Interviewer: The target is a CBS domain-containing protein from Gammaproteobacteria, with this sequence: MSKGTIKTVKDVMNQNFCRVDGLLTVEDAVTLMQRSNARVLIVNKRDEQDEYGILLLSDIAKKVLAKNLSPERVNIYEIMSKPALCIRSQMQIRFCARLFNKFGLAVAPVVDKEDDIIGVINYDDLVLSGLPNL

The starting binder is this nanobody: EVQLVESGGGLVQPGRSLTLSCAASGFTIIFESTGWYRQAPGKQRELVALINPLRTEYADSVKGRFTISRDNAKNSIYLQMNSLRPEDTALYYCAKLIGYVRYFDSAKPDYWGQGTQVTVSS

The predicted pose of the binder on its target:
Amino acid sequence: MSKGTIKTVKDVMNQNFCRVDGLLTVEDAVTLMQRSNARVLIVNKRDEQDEYGILLLSDIAKKVLAKNLSPERVNIYEIMSKPALCIRSQMQIRFCARLFNKFGLAVAPVVDKEDDIIGVINYDDLVLSGLPNL
Amino acid sequence: EVQLVESGGGLVQPGRSLTLSCAASGFTIIFESTGWYRQAPGKQRELVALINPLRTEYADSVKGRFTISRDNAKNSIYLQMNSLRPEDTALYYCAKLIGYVRYFDSAKPDYWGQGTQVTVSS
């Protein structure tokens, strides 16, 4: 991209996520992330009236590891953030960075017009892929 | 677009073996939950095997006889069917499942192919 080009979240987002059922255990979640490129888990809606959840490595560290809980006995839904604060794919990256700062986000799901998850966006994406040639 | 193309079906005698193949496009199988369904005449479609990064899992009716596998380089999954029985006669479908579920019976298909017929008879 050339300098001065408008960049959107869709232009820089990544695909390092998996969709999961909230009934998975934390043990399952860790195994899944070890065996895939996923570093963020998006917890599926249970029905059309539900919201997405999000589970970060930091959630597992803070809510399971730091508390010395057994990962096989904790379900993802017990420690996820829900509702996940989703970002529109067509949002300019400058505004996404402002939202991250305002709400203390480190990563967010990216949705299309149909509210389907099409990616995730984090600070690496915004700064390392987005900022150059902006 | 997601596409799944099954092949390898046919007519076989009881006790013999058959391997089904499924070529996937539009997604990367290593990051997804995928599997095989079958539908016998007059019956509902049932999940027979699934594979994902967490595990492989099988319906009770095929455990020990069927093996699901994948080839990440070819973006394909396979179903090795050994010791085939007449009750294994069905249309077999390759499927991409919705996310990762804890329980086999909770798996739900998102996409599937046209199917390949397996007929086990004398």

Designer: All the structures and binding changes discussed here are a computational model's predictions, not experimental observations.

Interviewer: With each chain numbered sequentially, what does R102F do in the binder's CDR3 loop?

Designer: It is predicted to bind worse. R102 lies against the target's L23 and L24, whereas the phenylalanine variant cannot be placed reliably. An aromatic ring might seem suited to leucines, but without a dependable pose the cause stays unclear. Arginine remains.

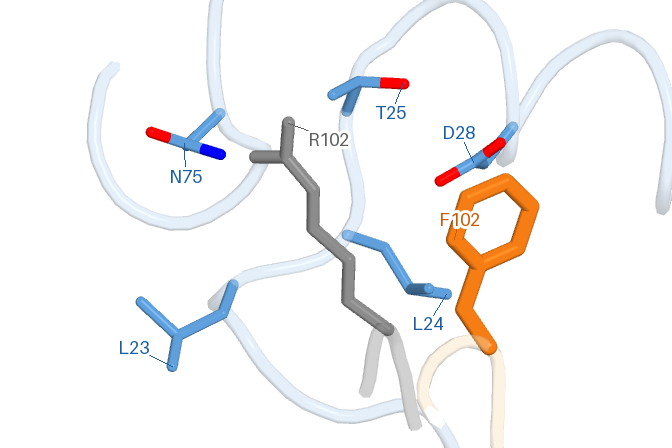
R102F laid onto the earlier design's pose, with the old side chain in gray, the new one in orange, and target residues including L23, L24 and D28 in blue. Only one of the repeated predictions is pictured each time, with dashes for its possible hydrogen bonds; the text follows the consensus of the predictions, so the two can differ.

Interviewer: What about L54D, in CDR2?

Designer: The calculation disfavors it, so leucine stays. L54 rests on the target's helical residues D28, T31 and L32, and its backbone hydrogen-bonds to the target's R35. Aspartate yields no trustworthy binding arrangement, plausibly because it replaces nonpolar packing with a negative charge near D28.

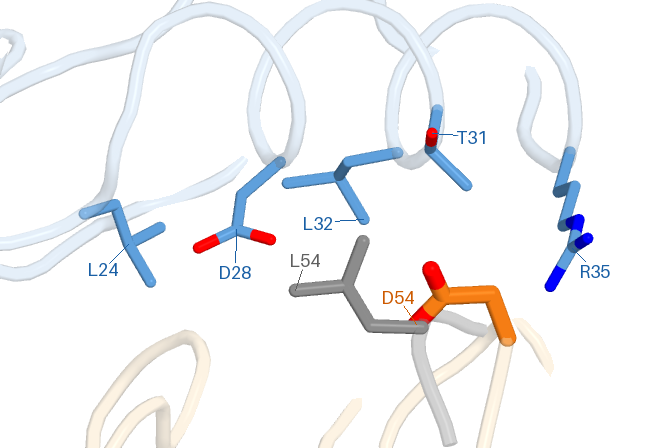
L54D laid onto the earlier design's pose, beside target residues D28, T31, L32 and R35.

Interviewer: How does V101Y fare in CDR3?

Designer: Predicted binding is about the same. Valine and tyrosine both contact the target's D21, and the larger ring finds no additional partner. The starting design is still the running best.

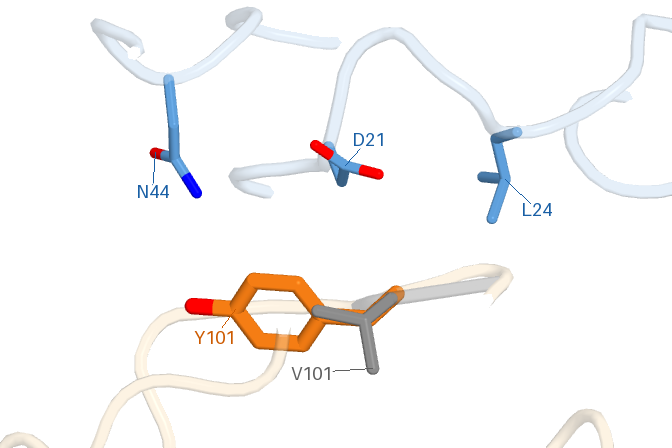
V101Y with target residues D21, L24 and N44.

Interviewer: And Y100I, next door?

Designer: It is predicted to bind far better and becomes the running best. Tyrosine packs against the target's C18, V20 and L32, while its backbone hydrogen-bonds to the target backbone at R19 and D21. Isoleucine keeps all of this except the V20 contact. In CDR1, the binder's I30 now reaches the target's S36, and the binder's F31 reaches the target's C18 and A38. My inference is that a compact hydrophobic side chain fits better between the target's strand and helix, letting CDR1 settle closer.

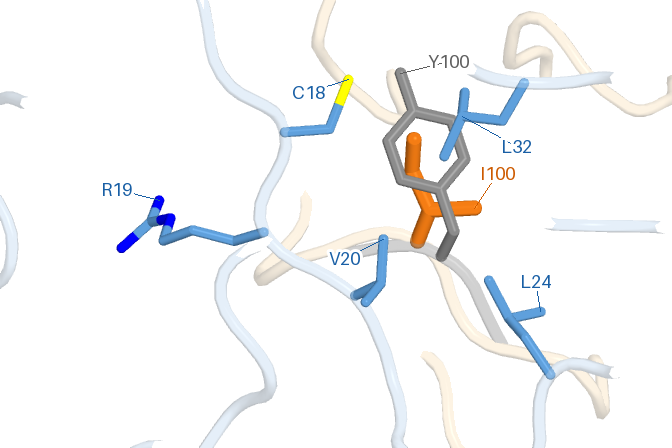
Y100I among target residues C18, R19, V20 and L32.

Interviewer: With I100 in place, what comes of F31N in CDR1?

Designer: The modelled interface improves, and the mutation is carried forward. Phenylalanine touches the target's N16, F17, C18, S36 and A38. Asparagine hydrogen-bonds to the target backbone at Q15, N37 and A38, while packing against C18 and N37. Exposed backbone groups offer partners that an amide can use and a phenyl ring cannot, which may explain the gain.

Elsewhere, the binder's I30 and P53 pick up contacts with the target's N37 and R35, respectively, and the binder's R102 gains a backbone hydrogen bond to the target's D21. The binder's Y103 loses touch with the target's L23.

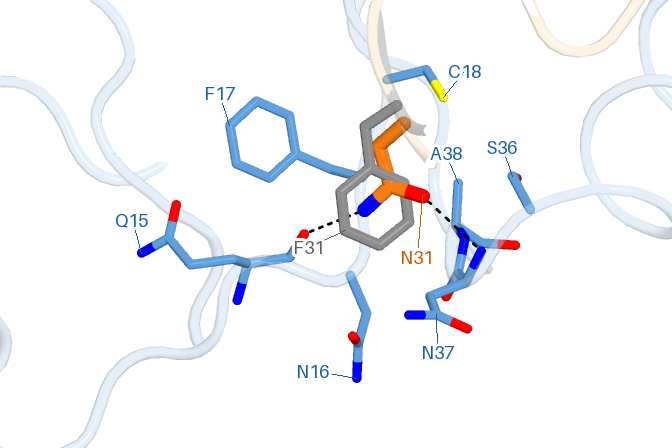
F31N with target residues Q15 through C18 and S36 through A38.

Interviewer: What happens with I98Y in CDR3?

Designer: It performs much like the running best in silico and is not kept. Either side chain only grazes the target's R19 and N44, so the added bulk appears to have little to do. The binder's R102 loses its backbone bond to the target's D21 at no evident cost.

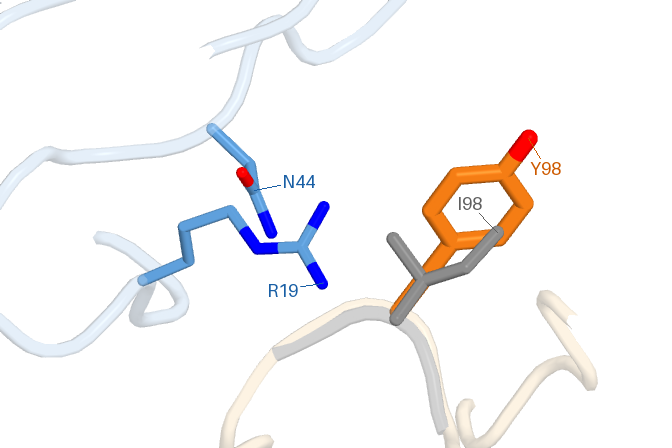
I98Y with target residues R19 and N44.

Interviewer: I100L exchanges one isomer for another. Does that matter?

Designer: Yes, it underperforms in silico, and isoleucine stays. Leucine preserves the backbone pairing with the target's R19 and D21 and the contact with its L32, but no longer packs against its C18. The binder's I98 gains a backbone bond to the target's N44, while R102 loses its own to the target's D21. Isoleucine branches closer to the backbone, which probably helps it fill the space beside C18.

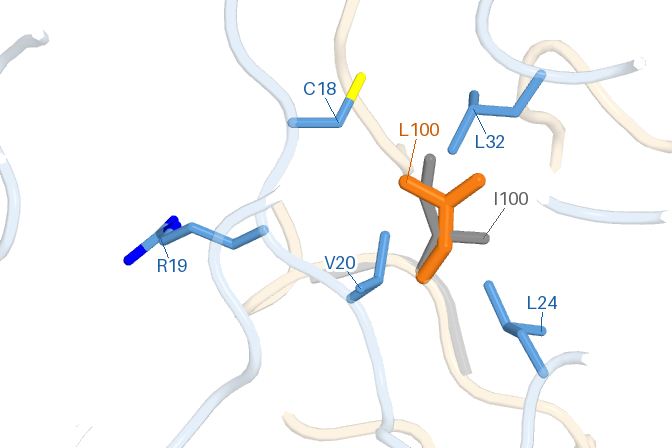
I100L among target residues C18, R19, V20 and L32.

Interviewer: Back in CDR1, what is the effect of N31R?

Designer: The calculation has no clear preference, so asparagine remains. Arginine keeps the hydrogen bond to the target backbone at Q15 and lies against the target's N16 and C18, but gives up the bonds to N37 and A38. The binder's I30 and P53 also lose their respective contacts with the target's N37 and R35. Different polar side chains may serve here, provided they can donate a hydrogen bond to the target backbone.

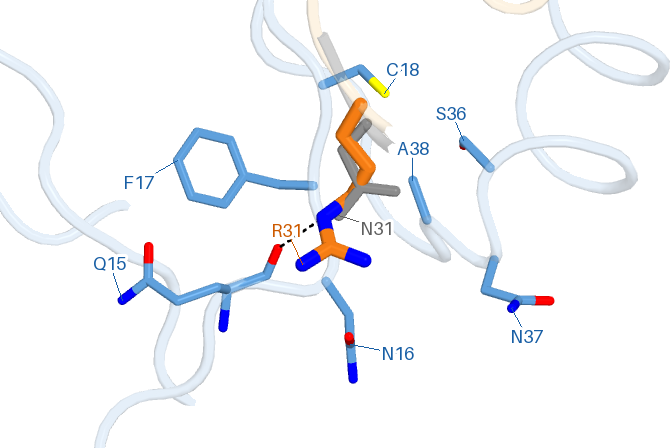
N31R with target residues including Q15, N16, C18 and N37.

Interviewer: And L54I in CDR2?

Designer: The modelled interface is about as good as before, and leucine is retained. Isoleucine drops the contact with the target's T31 but still meets its L24, D28 and L32, with the backbone bond to R35 intact. The binder's N31 stops packing against the target's N37, and R102 loses its backbone bond to the target's D21. Taken with aspartate, this suggests that hydrophobic character matters more here than exact branching.

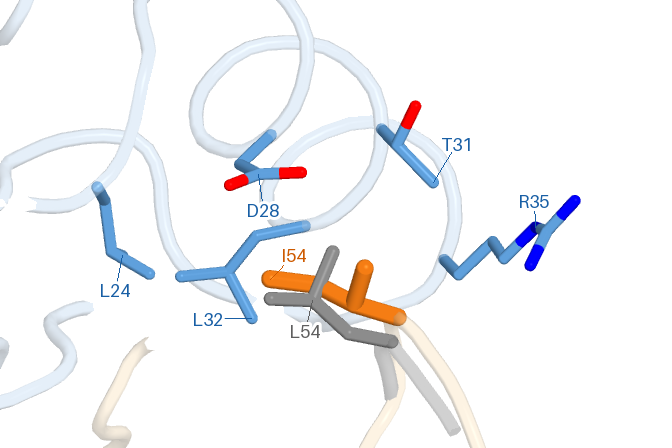
L54I beside target residues L24, D28, T31, L32 and R35.

Interviewer: How does I100S compare with the running best?

Designer: It is predicted to bind far worse and is set aside. Serine touches the target's C18 and R19 and hydrogen-bonds to the R19 backbone, but loses the L32 contact and the backbone pairing with D21. The binder's V101 moves from the target's D21 to L32, the binder's L54 leaves the target's L24, and R102 loses its backbone bond to D21. A new salt bridge between the binder's E32 and the target's R19 does not compensate. Serine seems too small and polar to anchor the loop.

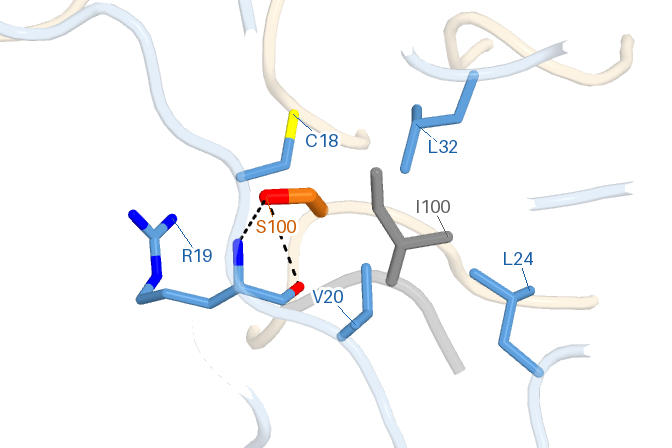
I100S among target residues C18, R19, V20 and L32.

Interviewer: What does the neighboring mutation G99E do?

Designer: It outperforms in silico and becomes the running best. Glycine only brushes the target's R19 and N44. Glutamate extends along the target's R19, V20 and D21 and hydrogen-bonds to N44, which apparently outweighs having a like charge close to D21.

The binder's E32 also forms a salt bridge with the target's R19, and its N31 bonds to the target backbone at F17, so the benefit may be spread around. In exchange, the binder's I30 loses contact with the target's N37, and its P53 loses a backbone bond to the target's R35.

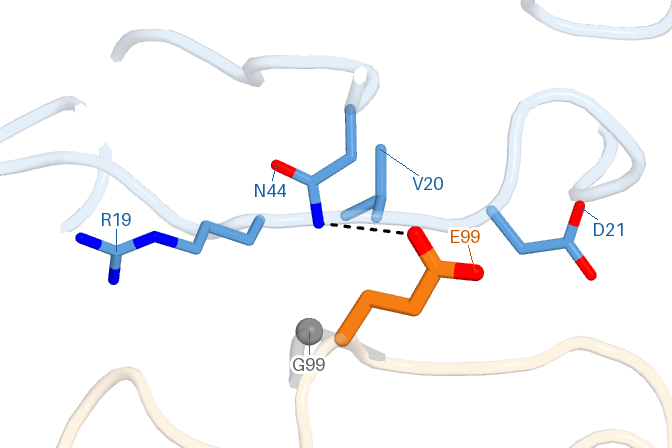
G99E with target residues R19, V20, D21 and N44.

Interviewer: On that background, what about I98T?

Designer: Predicted binding is essentially unchanged, and the mutation is not adopted. Isoleucine hardly reaches the target's R19 and N44, while threonine makes a backbone hydrogen bond to N44. An extra bond need not bring a net gain, perhaps because the same groups could otherwise bond to water.

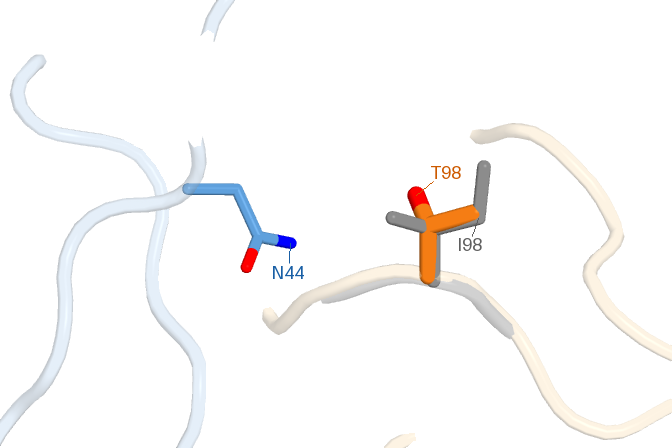
I98T with target residue N44.

Interviewer: And I98P at the same position?

Designer: The modelled interface deteriorates, so isoleucine stays. Proline also makes a backbone bond to the target's N44, but the binder's E99 loses its hydrogen bond to that residue. The binder's I30 gains contact with the target's S36, and its P53 regains the bond to the target's R35. Like-charge encounters also disappear, between the binder's K96 and the target's R19 and between E99 and the target's D21. Since these apparent benefits do not suffice, I suspect that proline's rigid ring holds the neighboring E99 in a less useful position.

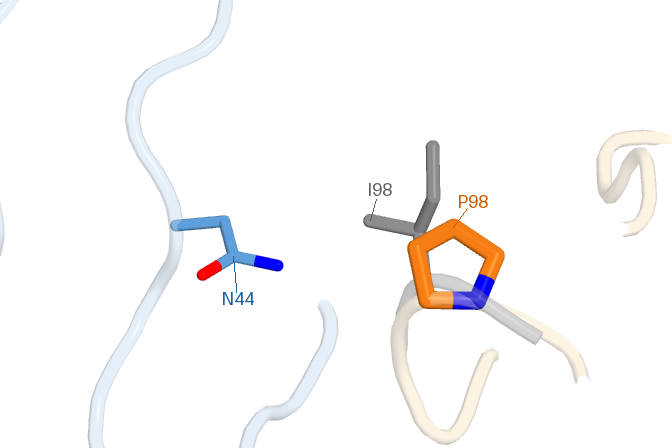
I98P with target residue N44.

Interviewer: In CDR2, what follows from P53R?

Designer: The calculation strongly disfavors it, and proline is kept. P53 nestles against the target's L32, R35 and S36, whereas arginine finds no stable contact and the binder shifts position. The binder's N31 loses its bond to the target's Q15, and R102 loses its bonds to the target's D21 and L23. A long, positive side chain may fit poorly beside R35, and proline may also help shape the loop.

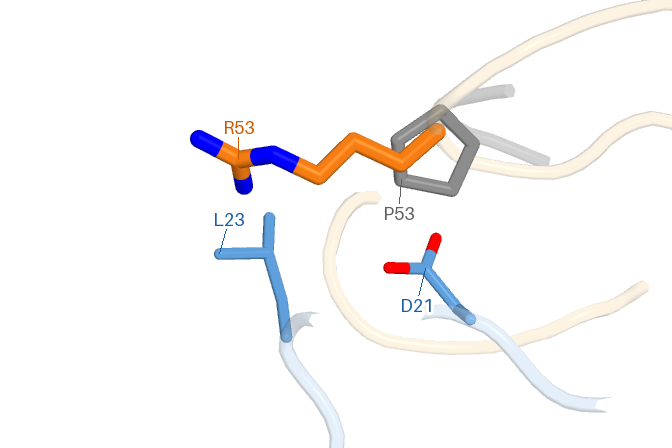
P53R with the old binder laid onto the new pose, showing target residues D21 and L23.

Interviewer: How does I98V turn out?

Designer: It is level with the running best in silico and is not taken forward. Valine, like isoleucine, only skims the target's R19 and N44, consistent with a side chain at the edge of the interface.

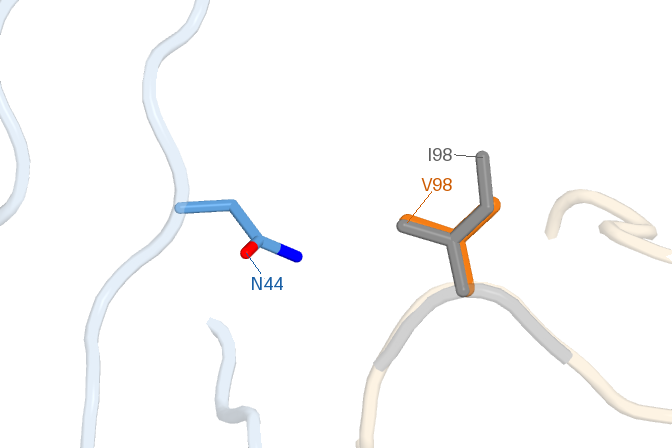
I98V with target residue N44.

Interviewer: Which variant ranks highest overall?

Designer: The one carrying Y100I, F31N and G99E, which has a confidently modelled interface and is predicted to bind far better than the start. Its sequence is: EVQLVESGGGLVQPGRSLTLSCAASGFTIINESTGWYRQAPGKQRELVALINPLRTEYADSVKGRFTISRDNAKNSIYLQMNSLRPEDTALYYCAKLIEIVRYFDSAKPDYWGQGTQVTVSS

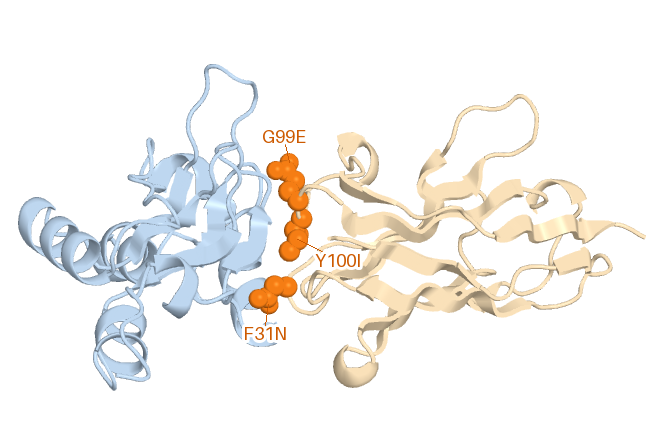
The whole final complex, with the target in pale blue, the binder in pale orange, and the side chains from F31N, G99E and Y100I as orange spheres.

Interviewer: What does this target want from a binder?

Designer: The predictions favor a CDR3 that pairs with the target backbone at R19 and D21, with isoleucine at binder position 100 packed against the target's C18 and L32. Tyrosine, serine and even leucine do worse. Glutamate is preferred over glycine at 99, where it reaches the target's N44, and arginine over phenylalanine at 102, beside the target's L23 and L24.

In CDR1, they favor a hydrogen-bond donor such as asparagine or arginine at 31. The binder's E32 pairs with the target's R19, though no variant isolates its contribution. In CDR2, they favor proline at 53 and a hydrophobic residue such as leucine or isoleucine at 54, against the target's helix, and they argue against arginine at 53 or aspartate at 54. Binder position 101 accepts valine or tyrosine, and 98 tolerates side chains of varied size, but proline is best avoided there.